Computed substitutions in a three-helix minibinder against thioredoxin H1

The target is thioredoxin H1 from Cannabaceae, shown as a sequence that may be one domain of the protein. Thioredoxins are small redox proteins whose active site carries a Trp-Cys-Gly-Pro-Cys motif.

Target sequence: MLINKNKLILKFLYYLKLCVRVSNKDKKKTKKDYLHVINCDTIEIWNKQFQKANESKSLMIINFTASWCGPCRRINPFYRELAKKFPNVIFLEVDVDELMSVAEDWTVEAMPTFLFLKEGNIVDKMVGSREEELHHIIQSNISTSAEPSSSSHII

The binder is an 86-residue minibinder, and the starting design is the first parent.

Starting binder sequence: SKELEKMKKKFREKAVKKFDKKVKEMKKVIKDVKEEGDEELASELQRALWLAKLRFKNDMGDLERAKTLDAYYEVVDEVYEFFKLI

The two are predicted to dock like this:
Amino acid sequence: MLINKNKLILKFLYYLKLCVRVSNKDKKKTKKDYLHVINCDTIEIWNKQFQKANESKSLMIINFTASWCGPCRRINPFYRELAKKFPNVIFLEVDVDELMSVAEDWTVEAMPTFLFLKEGNIVDKMVGSREEELHHIIQSNISTSAEPSSSSHII
Amino acid sequence: SKELEKMKKKFREKAVKKFDKKVKEMKKVIKDVKEEGDEELASELQRALWLAKLRFKNDMGDLERAKTLDAYYEVVDEVYEFFKLI
Repeated sequence: MLINKNKLILKFLYYLKLCVRVSNKDKKKTKKDYLHVINCDTIEIWNKQFQKANESKSLMIINFTASWCGPCRRINPFYRELAKKFPNVIFLEVDVDELMSVAEDWTVEAMPTFLFLKEGNIVDKMVGSREEELHHIIQSNISTSAEPSSSSHII
Repeated sequence: SKELEKMKKKFREKAVKKFDKKVKEMKKVIKDVKEEGDEELASELQRALWLAKLRFKNDMGDLERAKTLDAYYEVVDEVYEFFKLI
């Protein structure tokens, strides 16, 4: 009992440290690419960005990711390139190991999950690491928000 | 196919049983650590357990979404690697 307890404690603590360590390593290797992606490390940063996006009426994308997620590691560089290409879109990154509460609040059950929001409403969702689909959804939602019918400043 | 779905069901049942046993063991450990007064360690263990549950749920979702034998075996390998960590 005591010996098995200590072994289990050590394995789970090591698991936690491994998750955080791999995540930090990925961020350091691609620091330049993060210039256009906002990493929500705290609930305070998350709340601020969520409010800012709603007030600006900008398309906001949330990339729910984790260091242990192979598909996430493969698509995250592409996500960062898209952030450079679409400067008027808000690109967020939420590491579920760092912000479990946000991932839980938005019912994230698979990685990667991309949520697409306009004015606080989910307008699209993609689960998986499909680069062409991610790009297509962004273009579709930008084109929709730029439609002439939305230029009703007369109202 | 029917055969792939049968393989998924059998693997899921085994994986869920094994993971549920690990969760029960860790919950007992966390309770003991709390009763010993080490709230910081208990909090760290609760965080680790929470993340393990999320990863397992994600792996079971990946299993459900697998449409080919190659995808199926990739998920199985990820689940086995995960169990080595916990």

The binder lies along a greasy helix near the start of the target and reaches the loops beside the active site. In its helix 1, Lys22 and Met26 pack on target Phe12, Met26 also meets Leu8, Val29 rests on Lys5 and Ile9, and Glu36 forms a salt bridge with Lys5. Helix 2 does most of the work. Leu41 and Leu45 cover Ile9 and Leu13, while Ala48 and Leu49 sit on Phe12. Further along, Leu51 meets Asp97, Leu54 meets Val96, Arg55 lies on Trp68, Lys57 pairs with Glu109, and Asn58 contacts Trp68, Ala110 and Met111. In helix 3, Phe82 and Leu85 pack around Tyr15, with Ile86 just beyond.

Everything here is computed, not measured: a structure prediction model supplies the poses, and its own scoring of the interface, rather than a binding experiment, decides whether a substitution counts as a gain or a loss.

Step 1. The substitutions are Arg55→Met + Lys57→Met + Phe83→Tyr, in helices 2 and 3. Together they bring a predicted loss, and the parent stays. In the parent, Arg55 packs on target Trp68, Lys57 makes a salt bridge with Glu109, and Phe83 only grazes Lys11. The model gives no reliable placement for the new side chains. Losing the positive charge opposite Glu109 may contribute, but the three changes cannot be separated.

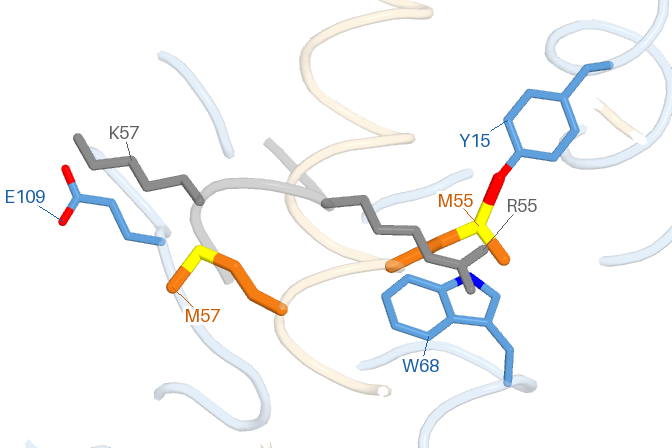
Close-up of Arg55→Met and Lys57→Met, with the old side chains gray, the new ones orange and target residues Tyr15, Trp68 and Glu109 blue. Only one of the repeated predictions is pictured each time, with dashes for its possible hydrogen bonds; some don't hold up in repeat predictions, and the text doesn't count them.

Step 2. The substitution is Asn58→Leu, in helix 2. Predicted binding is reduced, so the parent is kept. Asn58 packs on target Trp68, Ala110 and Met111, and its side chain hydrogen-bonds to the backbone of Met111. Leucine cannot make that hydrogen bond, which probably accounts for some of the loss. Where Leu58 would settle is uncertain in the model.

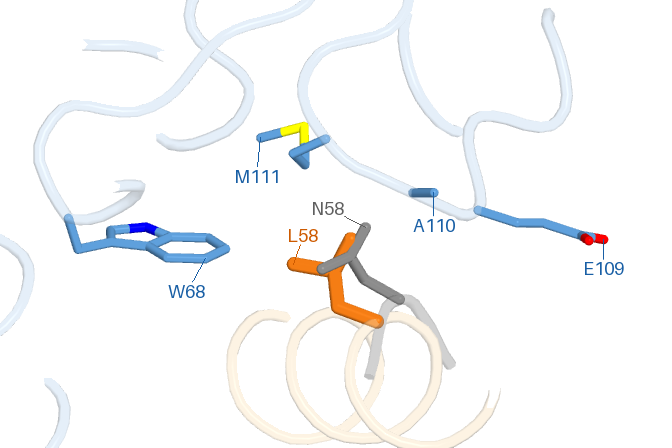
Close-up of Asn58→Leu with target residues Trp68, Glu109, Ala110 and Met111.

Step 3. The substitution is Leu41→Val, near the start of helix 2. Predicted affinity is essentially unchanged, and the parent carries on without it. Leu41 packs on target Ile9 and Leu13; the shorter valine keeps only a light touch on Ile9. Valine is still nonpolar, which may be enough at this end of the interface.

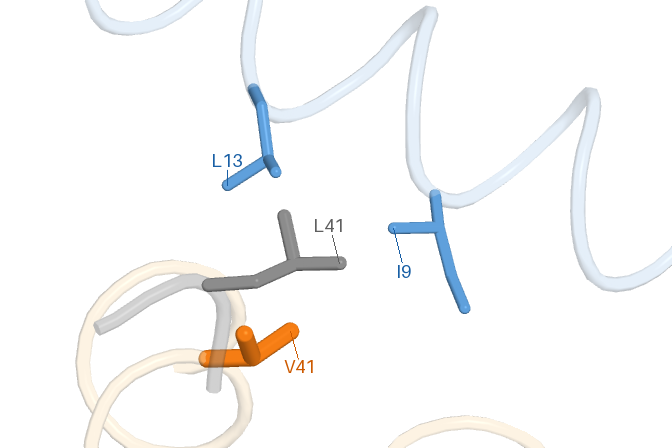
Close-up of Leu41→Val with target residues Ile9 and Leu13.

Step 4. The substitutions are Leu51→Met + Leu54→Ile + Phe83→Met. The combination is expected to hurt, and none of it is carried forward. Leu51 packs on target Asp97 and Leu54 on Val96, both from helix 2, while Phe83 in helix 3 lies at the edge near Lys11. The model cannot place the replacements with confidence. All three swaps keep a nonpolar side chain, so a change of shape is a likelier cause than a change of polarity, though which position matters is unknown.

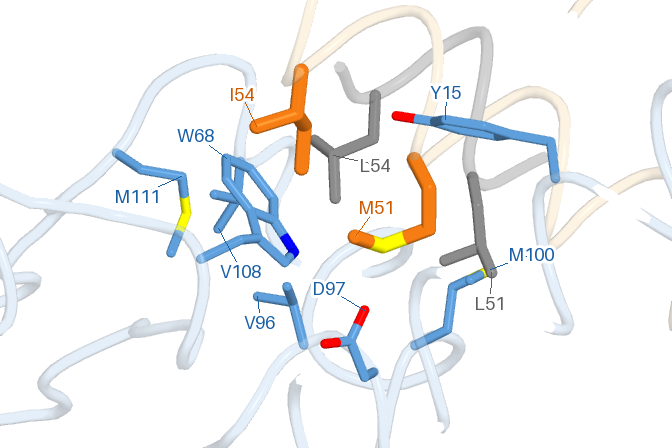
Close-up of Leu51→Met and Leu54→Ile with target residues Tyr15, Trp68, Val96, Asp97, Met100, Val108 and Met111.

Step 5. The substitutions are Met26→Ile + Asn58→Leu + Asp62→Asn. This set gives a large predicted gain and becomes the new parent. Ile26, in helix 1, keeps Phe12 but gives up Leu8. Leu58 now packs on Trp68, Val96, Val108, Glu109, Ala110 and Met111. Asp62 had no steady target contact; Asn62 packs on Ala110 and Met111 and hydrogen-bonds to the backbone of Met111. It may thus replace the hydrogen bond that Asn58 gives up, which would fit the loss seen when Leu58 came alone. Leu51, Leu54 and Arg65 also gain contacts, with Cys19, Met100 and Val127 respectively, while the salt bridge from Lys57 to Glu109 disappears. Credit belongs to the set.

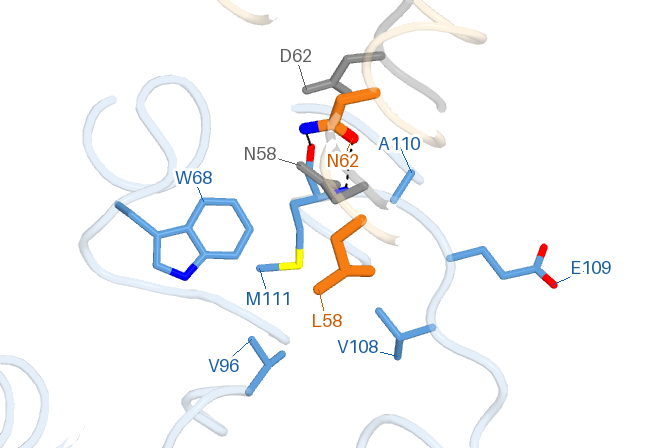
Close-up of Asn58→Leu and Asp62→Asn with target residues Trp68, Val96, Val108, Glu109, Ala110 and Met111.

Step 6. The substitution is Arg55→Tyr, in the middle of helix 2. The result is a large predicted loss, and the parent stands. Arg55 packs on target Trp68. Tyrosine is aromatic and could in principle suit a tryptophan, but it lacks arginine's positive charge, a plausible reason for the drop. The model offers no trustworthy pose for Tyr55.

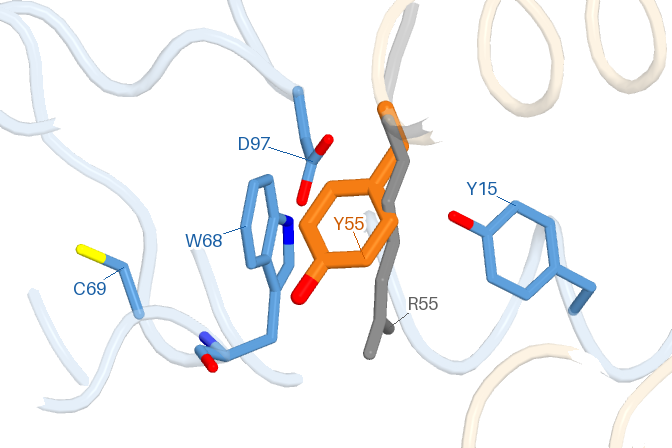
Close-up of Arg55→Tyr, the variant laid onto the earlier design's pose, with target residues Tyr15, Trp68, Cys69 and Asp97.

Step 7. The substitution is Arg55→Lys, at the same position. Predicted affinity falls steeply, and the parent again remains. Lysine keeps the positive charge that tyrosine lacked, so charge alone does not seem to satisfy the site beside Trp68. Arginine's broader, flat end group may be what lysine is missing. The new side chain's position is unresolved.

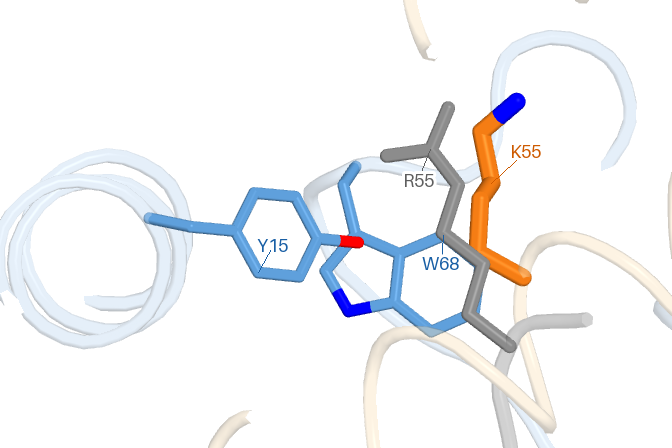
Close-up of Arg55→Lys with target residues Tyr15 and Trp68.

Step 8. The substitutions are Ile26→Thr + Leu51→Val + Asn62→Gln. Together they are expected to hurt badly, and the parent is retained. Ile26 packs on Phe12, Leu51 on Cys19, Asp97 and Met100, and Asn62 on Ala110 and Met111 with its hydrogen bond to the Met111 backbone. None of the replacements is placed reliably. Threonine brings polarity next to Phe12, a possible contributor, but the blame cannot be divided.

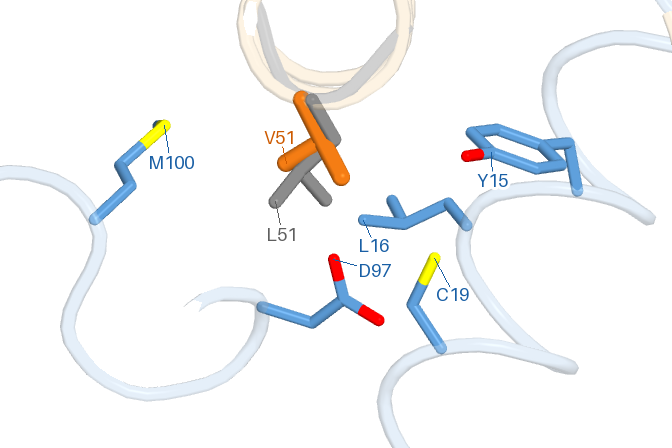
Close-up of Leu51→Val, the variant laid onto the earlier design's pose, with target residues Tyr15, Leu16, Cys19, Asp97 and Met100.

Step 9. The substitutions are Leu51→Arg + Arg55→Trp + Phe82→Ile. They cause a large predicted loss, and the parent is unchanged. The local picture looks generous: Arg51 forms a salt bridge with target Asp97 and also packs on Tyr15, Cys19 and Met100, while Trp55 reaches Tyr15, Cys19, Trp68 and Asp97. Yet Ile82 loses Phe82's hold on Tyr15, and Lys22, Glu44 and Arg47 lose packing on Phe12, Leu13 and Leu16. Those losses may outweigh the new contacts, though the size of the drop is not clearly explained.

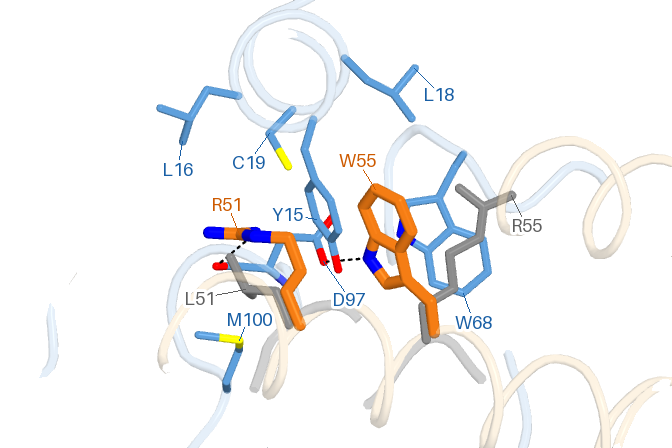
Close-up of Leu51→Arg and Arg55→Trp with target residues Tyr15, Leu16, Leu18, Cys19, Trp68, Asp97 and Met100.

Step 10. The substitution is Leu51→Phe, in helix 2. Predicted binding is much reduced, and the parent keeps its leucine. Leu51 packs on target Cys19, Asp97 and Met100. Phe51 still meets Cys19 and Asp97 and adds Leu16, but lets go of Met100. The larger ring probably fits less well in this crowded spot.

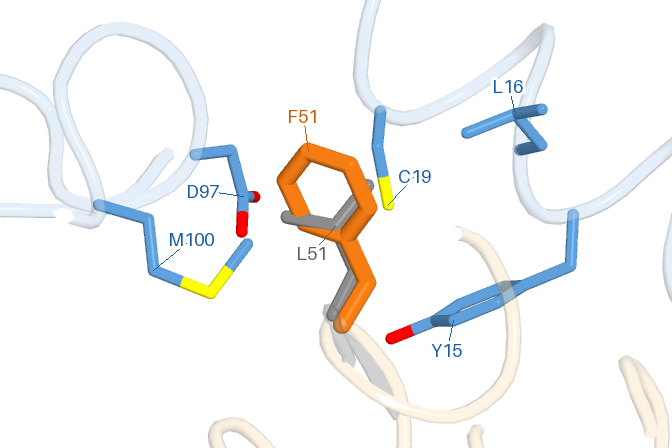
Close-up of Leu51→Phe with target residues Tyr15, Leu16, Cys19, Asp97 and Met100.

Step 11. The substitution is Asn62→Asp, late in helix 2, restoring the starting residue. A large predicted loss follows, and Asn62 stays in the parent. Asn62 packs on Ala110 and Met111 and hydrogen-bonds to the Met111 backbone; Asp62 has no dependable pose. The two side chains are nearly the same size, so the added negative charge is the likely problem. Because this change is made alone, it shows that Asn62 matters to the prediction when Ile26 and Leu58 are present.

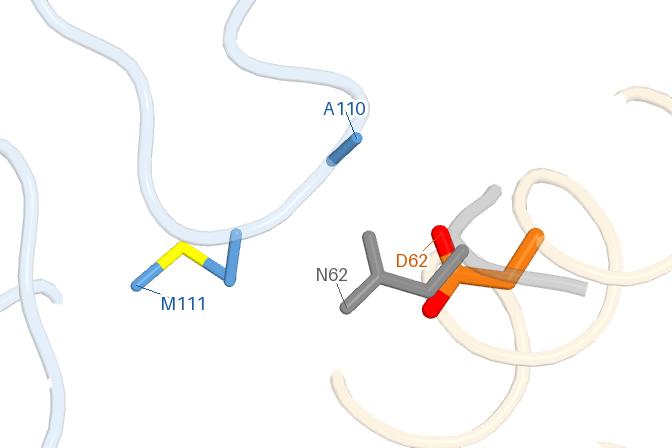
Close-up of Asn62→Asp with target residues Ala110 and Met111.

Step 12. The substitution is Gly61→Phe, next door in helix 2. It is expected to hurt severely, so the parent retains glycine. Gly61 just brushes target Glu109 and Ala110. Phenylalanine puts a large ring where there was no side chain, and there is probably little room for it. The model does not settle on a position for the ring.

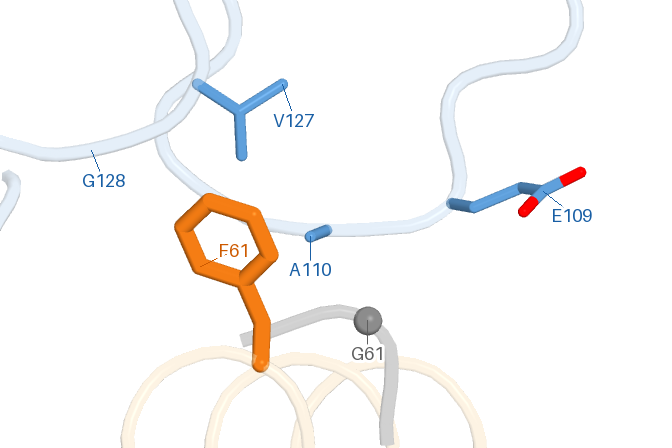
Close-up of Gly61→Phe with target residues Glu109, Ala110, Val127 and Gly128.

Step 13. The substitution is Asp59→Leu, in the same stretch of helix 2. Predicted affinity rises, and the variant becomes the parent. Asp59 makes only slight contact with target Trp68, whereas Leu59 packs on it. A nonpolar side chain likely suits the tryptophan better than a charged one. Asn62 loses its packing on Ala110, a cost the prediction appears to absorb.

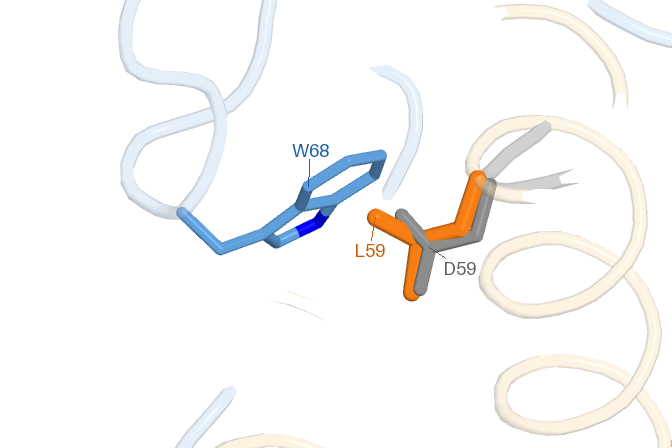
Close-up of Asp59→Leu with target residue Trp68.

Step 14. The substitutions are Ala52→Met + Asn62→Ser + Leu85→Val. As a group they produce a large predicted loss, and the parent is kept. Met52 packs on Phe12 and Tyr15, which Ala52 hardly reached. Ser62 keeps the hydrogen bond to the Met111 backbone but loses the packing on Met111, and Val85 holds Tyr15 while releasing Leu18. Elsewhere, Lys57 leaves Glu109 and Arg65 loses its hydrogen bond to the Val127 backbone. The smaller side chains at 62 and 85 may cost packing, but no single change can be blamed.

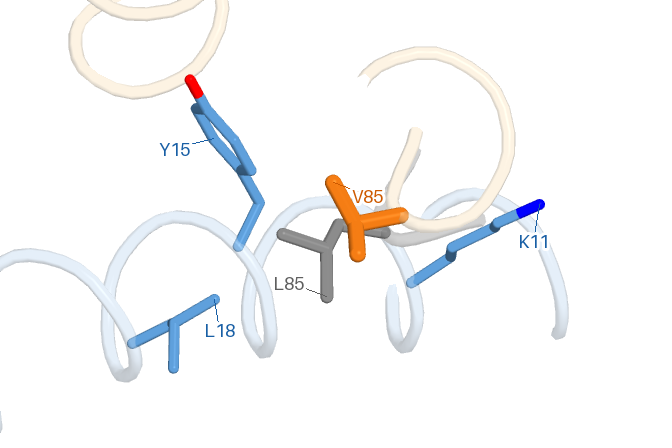
Close-up of Leu85→Val with target residues Lys11, Tyr15 and Leu18.

Step 15. The substitution is Trp50→His, in helix 2. Predicted binding is improved, and His50 joins the parent. Trp50 packs on target Met100; His50 keeps that contact, packs on Glu104 and hydrogen-bonds to it. A smaller, more polar ring probably suits a site shared by a methionine and an acidic residue.

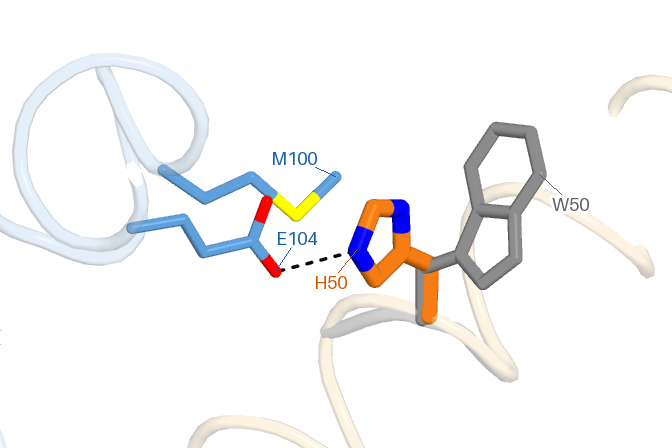
Close-up of Trp50→His with target residues Met100 and Glu104.

Step 16. The substitution is Glu78→Ile, in helix 3. No real change is predicted, and the parent keeps Glu78. The glutamate side chain hydrogen-bonds to the backbone of target Gly70. Ile78 loses that bond and only skims Trp68 and Gly70. The hydrogen bond may therefore be worth little here, or the slight nonpolar contact may offset it.

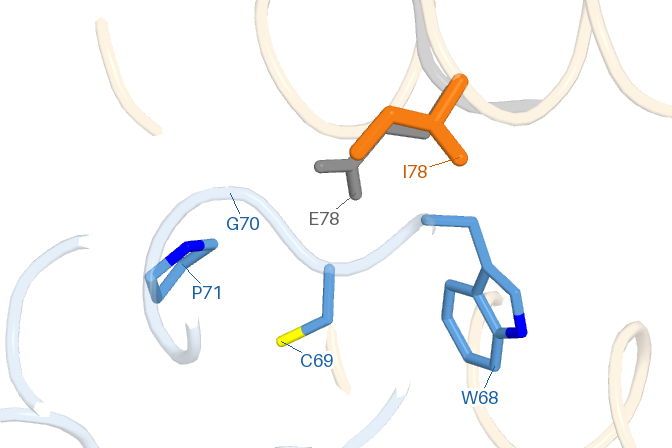
Close-up of Glu78→Ile with target residues Trp68, Cys69, Gly70 and Pro71.

The best design overall is the parent that emerged from step 15, carrying Met26→Ile, Trp50→His, Asn58→Leu, Asp59→Leu and Asp62→Asn. Its predicted binding is far better than that of the starting design.

Final binder sequence: SKELEKMKKKFREKAVKKFDKKVKEIKKVIKDVKEEGDEELASELQRALHLAKLRFKLLMGNLERAKTLDAYYEVVDEVYEFFKLI

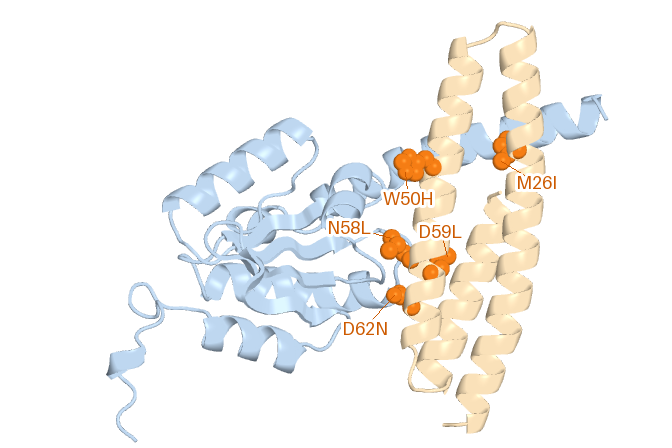
The whole final complex, with the target pale blue, the binder pale orange and the side chains that differ from the start shown as orange spheres.

What this target wants from a binder

The predictions favor a nonpolar face along the target's early helix. Binder Ile26, Val29, Leu41, Leu45 and Ala48 cover Leu8, Ile9, Phe12 and Leu13, while Phe82, Leu85 and Ile86 gather around Tyr15. Position 41 tolerates valine. Glu36 adds a salt bridge with Lys5, though no substitution tests it.

The center of helix 2 looks far less forgiving. Leucine is favored at 51: phenylalanine alone is predicted to hurt badly, and methionine, valine and arginine all appear in losing combinations. Arginine is favored at 55 beside Trp68, since neither tyrosine nor lysine replaces it, and methionine and tryptophan fail in company. At 50, a histidine able to engage both Met100 and Glu104 is preferred to tryptophan.

Near the loop at 108 to 111, the favored pattern is leucine at 58 and 59 with asparagine at 62. Leu58 is context-dependent: it is predicted to hurt alone in the starting design but belongs to a strongly improved set. Asn62 should stay neutral and keep its reach to the Met111 backbone; serine and glutamine there appear only in losing combinations. Gly61 should stay small.

The things to avoid are a negative charge at 62, bulk at 51 or 61, and the assumption that more contacts mean better binding, since step 9 gains several and is still predicted to lose heavily. Whether any of these designs binds in reality remains unknown.